A leucine on one of the target's helices lay where both helices of the starting minibinder could reach it. The target was adenosylcobinamide kinase from Bacillota, an enzyme of vitamin B12 biosynthesis. All structures and outcomes here were computed from models of the complex, and none was measured.

Target sequence: MGKGHLILVTGAARSGKSSYAEYLANLASEEVAYLATAQALDEEMEERIRLHTERRSHTWQTFEEPFNPGKVILNHYREYKVWLLDCITLLVANHLLSKVQPQDAVFISTEIEEFITREIENLINVVHTTDITLIAVTNEVGWGLVPPDPLSRAYRDIVGRANQKLAQAADDVYLVTVGIPMKLKSAANGSGS

Starting binder, 63 residues: HSFFSFFIDDDTDPVEFIMAALSEMYRFVMNAGGSKKEKQEAWEEAREEVQKIINEAFKDDDD

Predicted structure:
Amino acid sequence: MGKGHLILVTGAARSGKSSYAEYLANLASEEVAYLATAQALDEEMEERIRLHTERRSHTWQTFEEPFNPGKVILNHYREYKVWLLDCITLLVANHLLSKVQPQDAVFISTEIEEFITREIENLINVVHTTDITLIAVTNEVGWGLVPPDPLSRAYRDIVGRANQKLAQAADDVYLVTVGIPMKLKSAANGSGS
Amino acid sequence: HSFFSFFIDDDTDPVEFIMAALSEMYRFVMNAGGSKKEKQEAWEEAREEVQKIINEAFKDDDD
């Protein structure tokens, strides 16, 4: 226990990051648990989830969990050793949207960011206290325009800090761009070198 | 019925897309009536719509 492996896969839109994360998962196991952070809010969205699930391998199990993927892992880590979380970007958005109030739109309280950061830390702790491999998909921030309003700026900053915390904890970090993975960090070399 | 009138194409970066949706939510709430109740009602309506739009965009991009 406590020998879990964290792999972070990041990139921009249409970079190929999700395809590469799926490739890594398939290499690691024929039986992958897929953690979807999207919510099925209507019938059209439910149909898209079904079609997406059918395109994946028949041996993959899908868990829909918008808020607490770590809890799902704790409930099922004896059954599934390889987990693909898609994605951190939306997980952060789900938490932010669930907690922000109109008065926060002018100034996002540090308590909201601290809560979201703690949820990221809890996910990392679940990996470290189990024997699973987690492949977490996220997005790069800062390559676009800086938003003018405080709410979207807070989201950008929170995702950026969450990505840094995940990368610091990860054994491997990949940046996928133009369909090509670049390994930024590996467990064999450690961090900082 | 959607009270947000913006078009998001499939080439939009997911982070930029979420930021745009949050920016529109901010503008909608700040342009609502001045009472605390009116802003709260506007926020609840906008939050649910923004969550739908975000979920839809991510399912297309994550395939």
């Amino acid at each position: 226990m406590g020998k879990g492996h964290l792999i972070l896969v990041t990139g921009a839109a249409r970079s190929g990051k999700s395809s590469y994360a799926e490739y890594l998962a398939n290499l690691a196991s024929e039986e992958v648990a897929y953690l979807a952070t999207a919510q099925a809010l209507d019938e059209e969205m439910e149909e898209r989830i079904r079609l997406h699930t059918e395109r994946r391998s028949h041996t993959w199990q899908t868990f829909e969990e918008p808020f607490n993927p770590g809890k799902v892992i704790l409930n099922h880590y004896r059954e599934y050793k390889v987990w693909l979380l898609d994605c951190i970007t939306l997980l952060v958005a789900n938490h932010l949207l669930s907690k922000v109030q109109p008065q926060d739109a002018v100034f996002i309280s540090t308590e909201i960011e601290e809560f979201i950061t703690r949820e990221i830390e809890n996910l990392i702790n679940v990996v470290h206290t189990t024997d699973i491999t987690l492949i977490a998909v996220t997005n790069e921030v800062g390559w676009g325009l800086v938003p003018p309003d405080p709410l979207s700026r807070a989201y950008r900053d929170i995702v950026g800090r969450a990505n840094q915390k995940l990368a610091q904890a990860a054994d491997d970090v990949y940046l996928v761009t133009v369909g090509i993975p670049m390994k930024l960090k590996s467990a064999a070399n450690g961090s900082g070198s | 019925h959607s009270f947000f009138s913006f078009f998001i194409d499939d080439d939009t970066d997911p982070v930029e897309f979420i930021m745009a949706a949050l920016s529109e939510m901010y503008r909608f709430v700040m342009n609502a009536g001045g009472s605390k109740k009116e802003k709260q009602e506007a926020w609840e309506e906008a939050r649910e719509e923004v969550q739908k739009i975000i979920n839809e965009a991510f399912k297309d991009d994550d395939d």

That leucine, target L97, met binder L22 and M25 from helix 1 and R47, V50 and Q51 from helix 2. Helix 1 also covered target Y155, while helix 2 ran from target P102 toward C87.

## Trial 1

The first edits were W43->F/E44->F/N55->Q, all in helix 2. Binder W43 had rested on target V100, Q101 and P102, E44 had no steady partner, and N55 had hydrogen-bonded to the backbone of target Q39.

Predicted affinity rose, and the variant became the incumbent, the base for further edits. F43 kept the old contacts and added target A105, while F44 reached P102. Q55 retained the backbone bond, formed another to target N94, and lay against L41, M45 and L90. Added nonpolar contact and a longer amide could each have helped, but their effects were not separated.

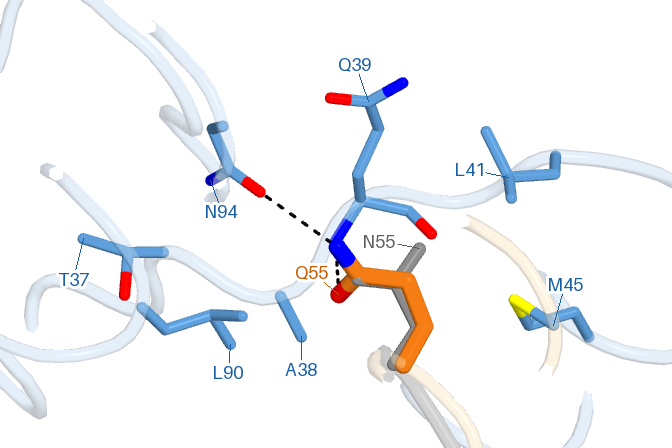
Binder N55->Q near target Q39, M45, L90 and N94, with the old side chain gray, the new one orange and target residues blue. Throughout, dashed lines are the polar contacts of just the one model drawn; only those that persist from model to model count as bonds in the text.

## Trial 2

Q40->D changed a helix 2 residue that had leaned on target P102.

The edit was computed to be favorable and was kept. D40 still touched P102. Binder R47 settled against target V100 and lost a hydrogen bond to the L97 backbone, and binder D63 left target R14. These small rearrangements did not explain the gain.

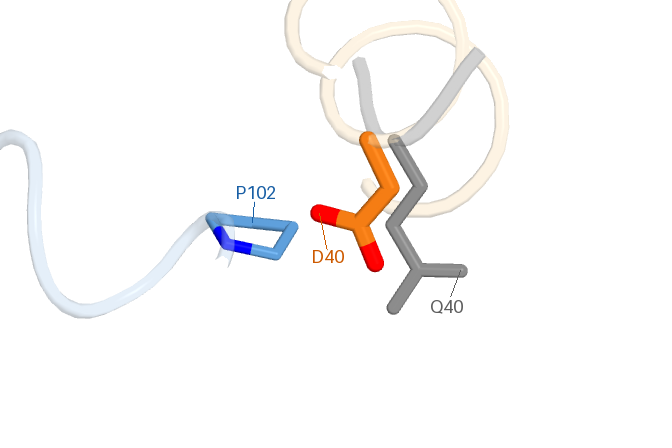
Binder Q40->D beside target P102.

## Trial 3

M25->I/Y26->V/F58->K involved both helices. Binder M25 had touched target L151, Y26 had covered target A105, D149 and P150, and F58 had sat on target C87 and L90.

The variant outperformed the incumbent in silico and replaced it. I25 kept L151, and V26 kept A105 and D149. K58 preserved the phenylalanine's contacts and added a salt bridge to target D86. The pose shifted, and binder I54 met target L90, A93 and L97. Lysine plausibly suited a nonpolar patch bordered by an acid, although it was not tested alone.

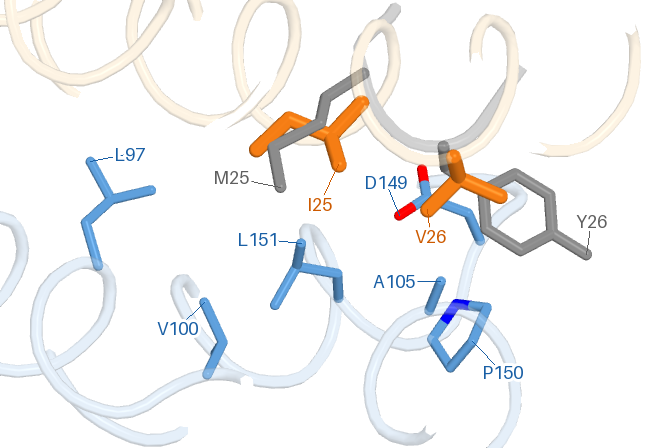
Binder Y26->V and M25->I near target A105, D149, P150 and L151.

## Trial 4

D62->G removed a side chain from the binder's tail. The aspartate had hydrogen-bonded to target S18 and formed a salt bridge with target R56.

Predicted affinity was essentially unchanged, so the incumbent stayed. G62 only grazed target G16 and S18. The lost polar contacts may have been worth little more than the cost of shedding water and ordering a flexible tail.

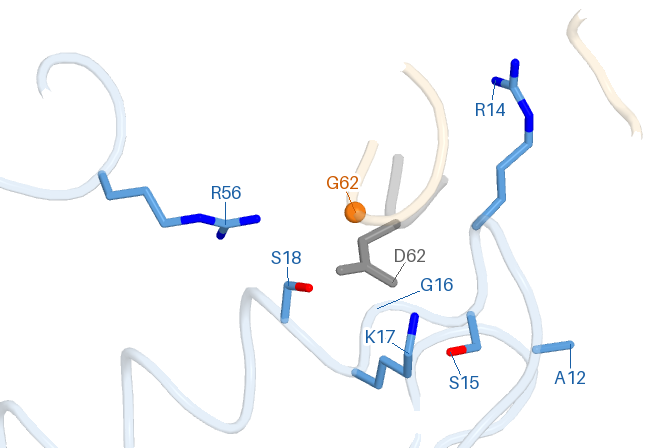
Binder D62->G near target G16, S18 and R56.

## Trial 5

Q55->Y placed an aromatic ring in helix 2. The glutamine had touched target A38, Q39 and M45, with hydrogen bonds to N94 and the Q39 backbone.

This design was predicted to bind more weakly and was dropped. Y55 reached target R48 and I49 and bonded to the R48 backbone, but both original hydrogen bonds were gone. The ring apparently could not replace an amide bridging Q39 and N94.

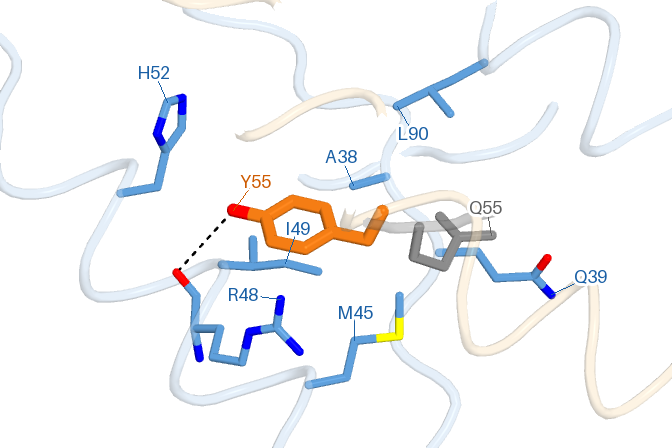
Binder Q55->Y among target Q39, M45, R48 and I49.

## Trial 6

Next came L22->V/S23->R/Q55->I. In helix 1, L22 had nestled among target L97, L151, S152 and Y155, and S23 had hydrogen-bonded to target D149 and S152. Binder Q55 had linked target Q39 and N94.

The variant scored far below the incumbent and was discarded. Its placement was too uncertain for contacts to be read. A shorter side chain at 22, crowding at 23 and loss of the amide at 55 were all possible causes.

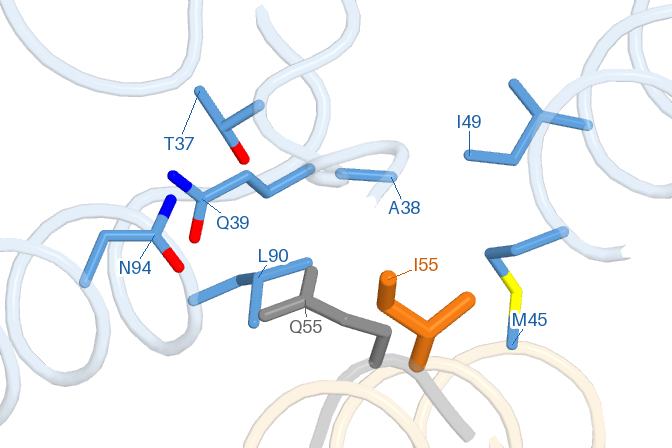
Binder Q55->I with target Q39, M45, L90 and N94.

## Trial 7

F44->W/V50->L/Q55->D spanned helix 2. Binder F44 had contacted target P102, V50 had contacted target L97, and Q55 had bonded to target Q39 and N94.

Predicted affinity fell sharply, and the incumbent stood. W44 stayed on P102, but neither L50 nor D55 found a lasting partner. Helix 1 suffered too, as binder L22 lost target L97 and I25 lost target L151. Aspartate was probably too short for the glutamine's bridge and could not donate its hydrogen bonds, though the two larger residues may also have disturbed the fit.

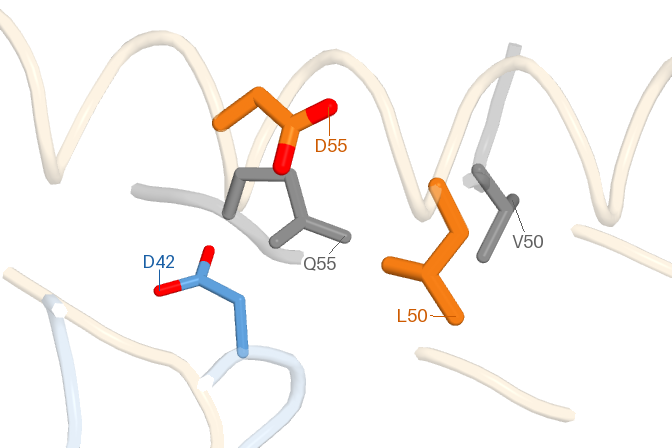
Binder Q55->D and V50->L with target D42, the old binder laid onto the new pose.

## Trial 8

F43->N put a small polar residue in helix 2, where the ring had covered target V100, Q101, P102 and A105.

The edit was computed to be strongly unfavorable and was not kept. N43 bonded to the V100 backbone and still touched Q101 and P102, but no longer reached A105. Farther away, binder D11 lost its salt bridge to target R14, and D13 its bond to target A13. This single edit suggested that broad aromatic coverage mattered much more here than an added hydrogen bond.

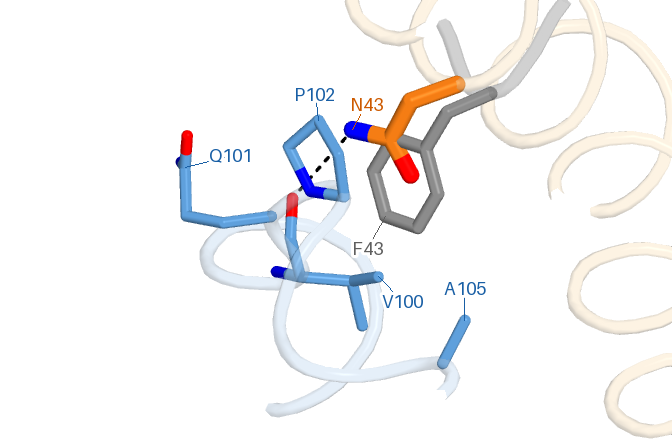
Binder F43->N against target V100, Q101, P102 and A105.

## Trial 9

P14->F/I18->V/D62->G combined helix 1 and tail edits. Binder P14 had touched target A13 and N139, I18 had touched target A93 and Y155, and D62 had engaged target S18 and R56.

The variant scored about level with the incumbent, which was retained. F14 lay on target T89 and L90, V18 kept only Y155, and G62 had no stable contact. Binder I54 also came away from target L90, A93 and L97. Gains from the ring may have been offset by thinner packing nearby.

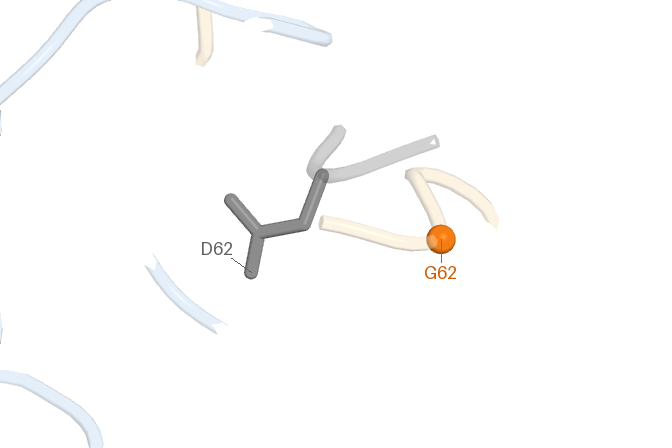
Binder D62->G, with the old binder laid onto the new pose and no target residue near enough to draw.

## Trial 10

P14->F/V29->Y/D62->G repeated two of those edits. Binder P14 had again been on target A13 and N139, and D62 on target S18 and R56. V29, in helix 1, had made no consistent contact.

This combination was predicted to bind more tightly and became the incumbent. F14 met target T89, Y29 reached target P102 and A105, and G62 brushed target R14. Binder M30 also gained target V106. Comparison with trial 9 pointed to the tyrosine's added reach, the retention of I18, or both.

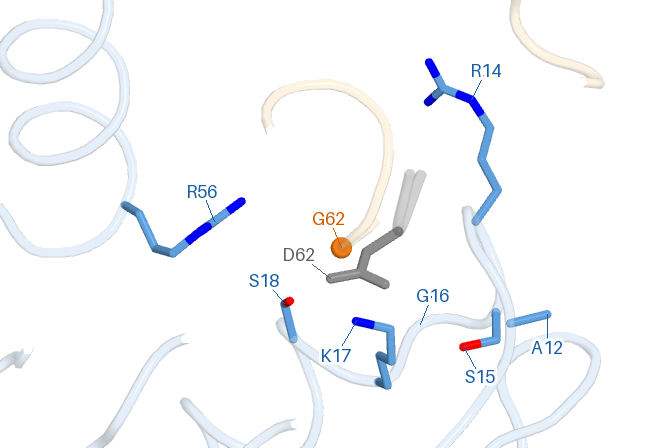
Binder D62->G near target R14, S18 and R56.

## Trial 11

The edits were V26->K/F43->Y/K52->D. Binder V26 had sat against target A105, D149 and L151, F43 had covered the patch around target P102, and K52 had skimmed target L41 and M45.

The variant underperformed in silico and was set aside. Y43 kept the ring contacts and bonded to the target Q101 backbone, and D52 touched L41. K26 made only glancing contact, while binder S23 lost its bonds to target D149 and S152, and M19 lost target Y155. Lysine may have unseated helix 1, but no variant isolated it.

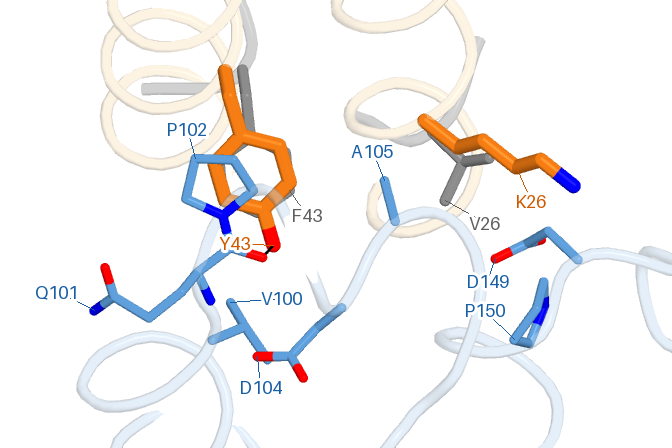
Binder F43->Y and V26->K near target Q101, P102, A105 and D149.

## Trial 12

D13->N neutralized a loop residue just before helix 1 that had hydrogen-bonded to the backbone of target A13.

The edit was computed to be roughly neutral and was not carried forward. N13 made only faint contact with target A12 and A13, so neither the charge nor that bond seemed essential.

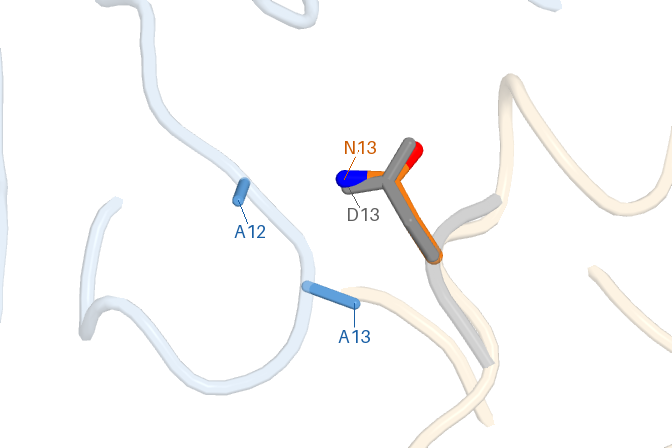
Binder D13->N beside target A12 and A13.

## Trial 13

F14->S/E16->S/G62->D altered helix 1 and restored the tail aspartate. Binder F14 had rested on target T89, E16 had grazed target G144 and L145, and G62 had brushed target R14.

Predicted affinity fell, leaving the incumbent in place. S14 hydrogen-bonded to target N139, and S16 had no regular partner. D62 bonded to target S18 and paired with K17, but sat near the like charge of D86. Since position 62 had mattered little in trial 4, loss of the ring was a plausible cause, though unproven.

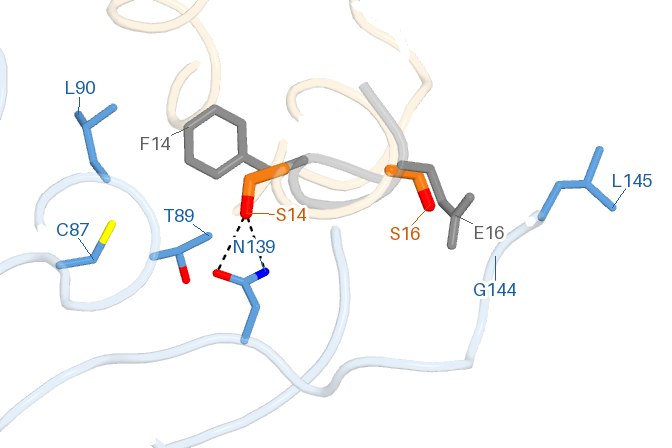
Binder F14->S and E16->S near target T89, N139, G144 and L145.

## Trial 14

S23->Y/D40->W/D63->Q changed both helices and the tail. Binder S23 had bonded to target D149 and S152, D40 had touched target P102, and D63 had bonded to target S19.

The design was predicted to bind far more weakly and was rejected. No reliable pose emerged. As in trial 6, a bulky residue had replaced S23, which hinted at limited room there, but both variants carried other edits.

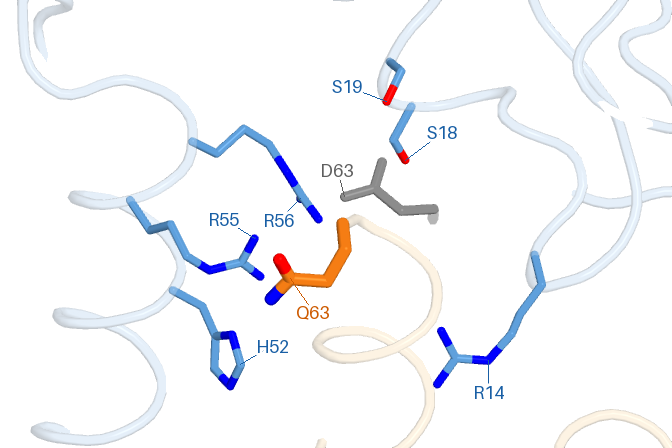
Binder D63->Q near target R14, S18 and S19, the variant laid onto the earlier design's pose.

## Trial 15

Q55->N/K59->V/D61->I reworked the end of helix 2. Binder Q55 had bridged target Q39 and N94, and K59 had scarcely reached target H52. D61 had paired with target K17 and bonded to N139.

Predicted affinity held about steady, and the incumbent remained. N55 kept the Q39 backbone bond but lost N94, and I61 had no persistent contact. V59 settled on target R48, I49 and H52, perhaps compensating for the lost polar contacts.

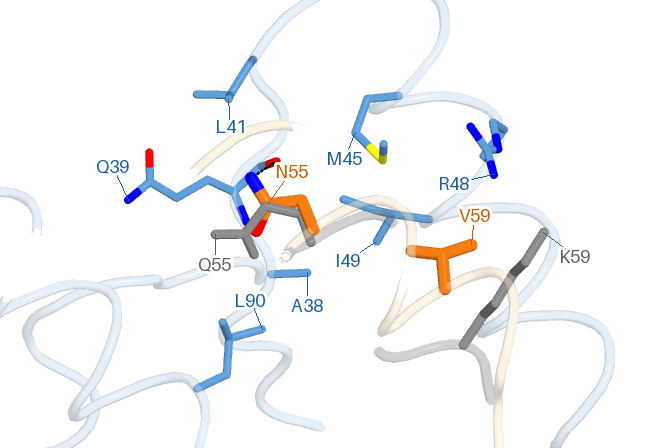
Binder Q55->N and K59->V near target Q39, M45, R48 and I49.

## Trial 16

F14->I/I54->E/K58->E exchanged a ring in helix 1 and added acids to helix 2. Binder F14 had touched target T89, I54 had lightly met target L90 and L97, and K58 had paired with target D86 while lying on C87 and L90.

The variant underperformed by a wide margin in silico and was dropped. I14 touched T89 and L90, but neither glutamate held a contact. The pose shifted, and binder Q55 lost target Q39. Repulsion from D86 and charge beside the target's leucines were likely contributors.

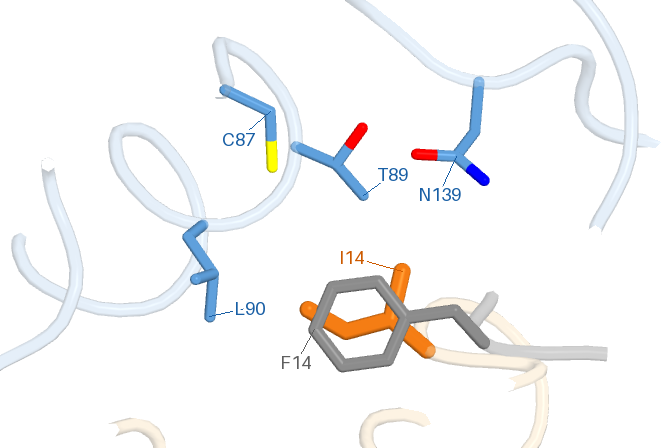
Binder F14->I near target C87, T89, L90 and N139.

## What the predictions favored

The best design came from trial 10 and scored far above the start. It carried P14->F/M25->I/Y26->V/V29->Y/Q40->D/W43->F/E44->F/N55->Q/F58->K/D62->G.

Final binder: HSFFSFFIDDDTDFVEFIMAALSEIVRFYMNAGGSKKEKDEAFFEAREEVQKIIQEAKKDDGD

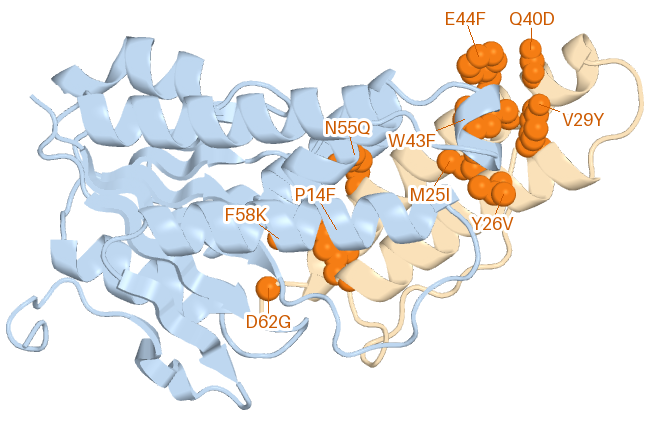
The final complex, with the target pale blue, the binder pale orange and side chains that differ from the start as orange spheres.

The predictions favored a nonpolar core, with binder I18, M19 and L22 around target Y155, and L22 and V50 on target L97. They also favored aromatic cover around target P102. Evidence was strongest for binder F43, since F44 and Y29 arrived with other edits. Nearby, aspartate was preferred to glutamine at binder position 40, for no evident structural reason.

The favored polar residues matched specific partners: a small serine at binder 23 for target D149 and S152, an amide at 55 for the target Q39 backbone, and lysine at 58 for target D86. Glutamine at 55 also reached target N94, although asparagine was tolerated in one combination. Binder positions 13 and 62 were forgiving of the single edits tried.

The clearest things to avoid were asparagine at binder 43 and tyrosine at 55, each unfavorable alone in the models. Combined edits argued more tentatively against bulk at 23, lysine at 26, serine at 14, and acids at 54, 55 or 58.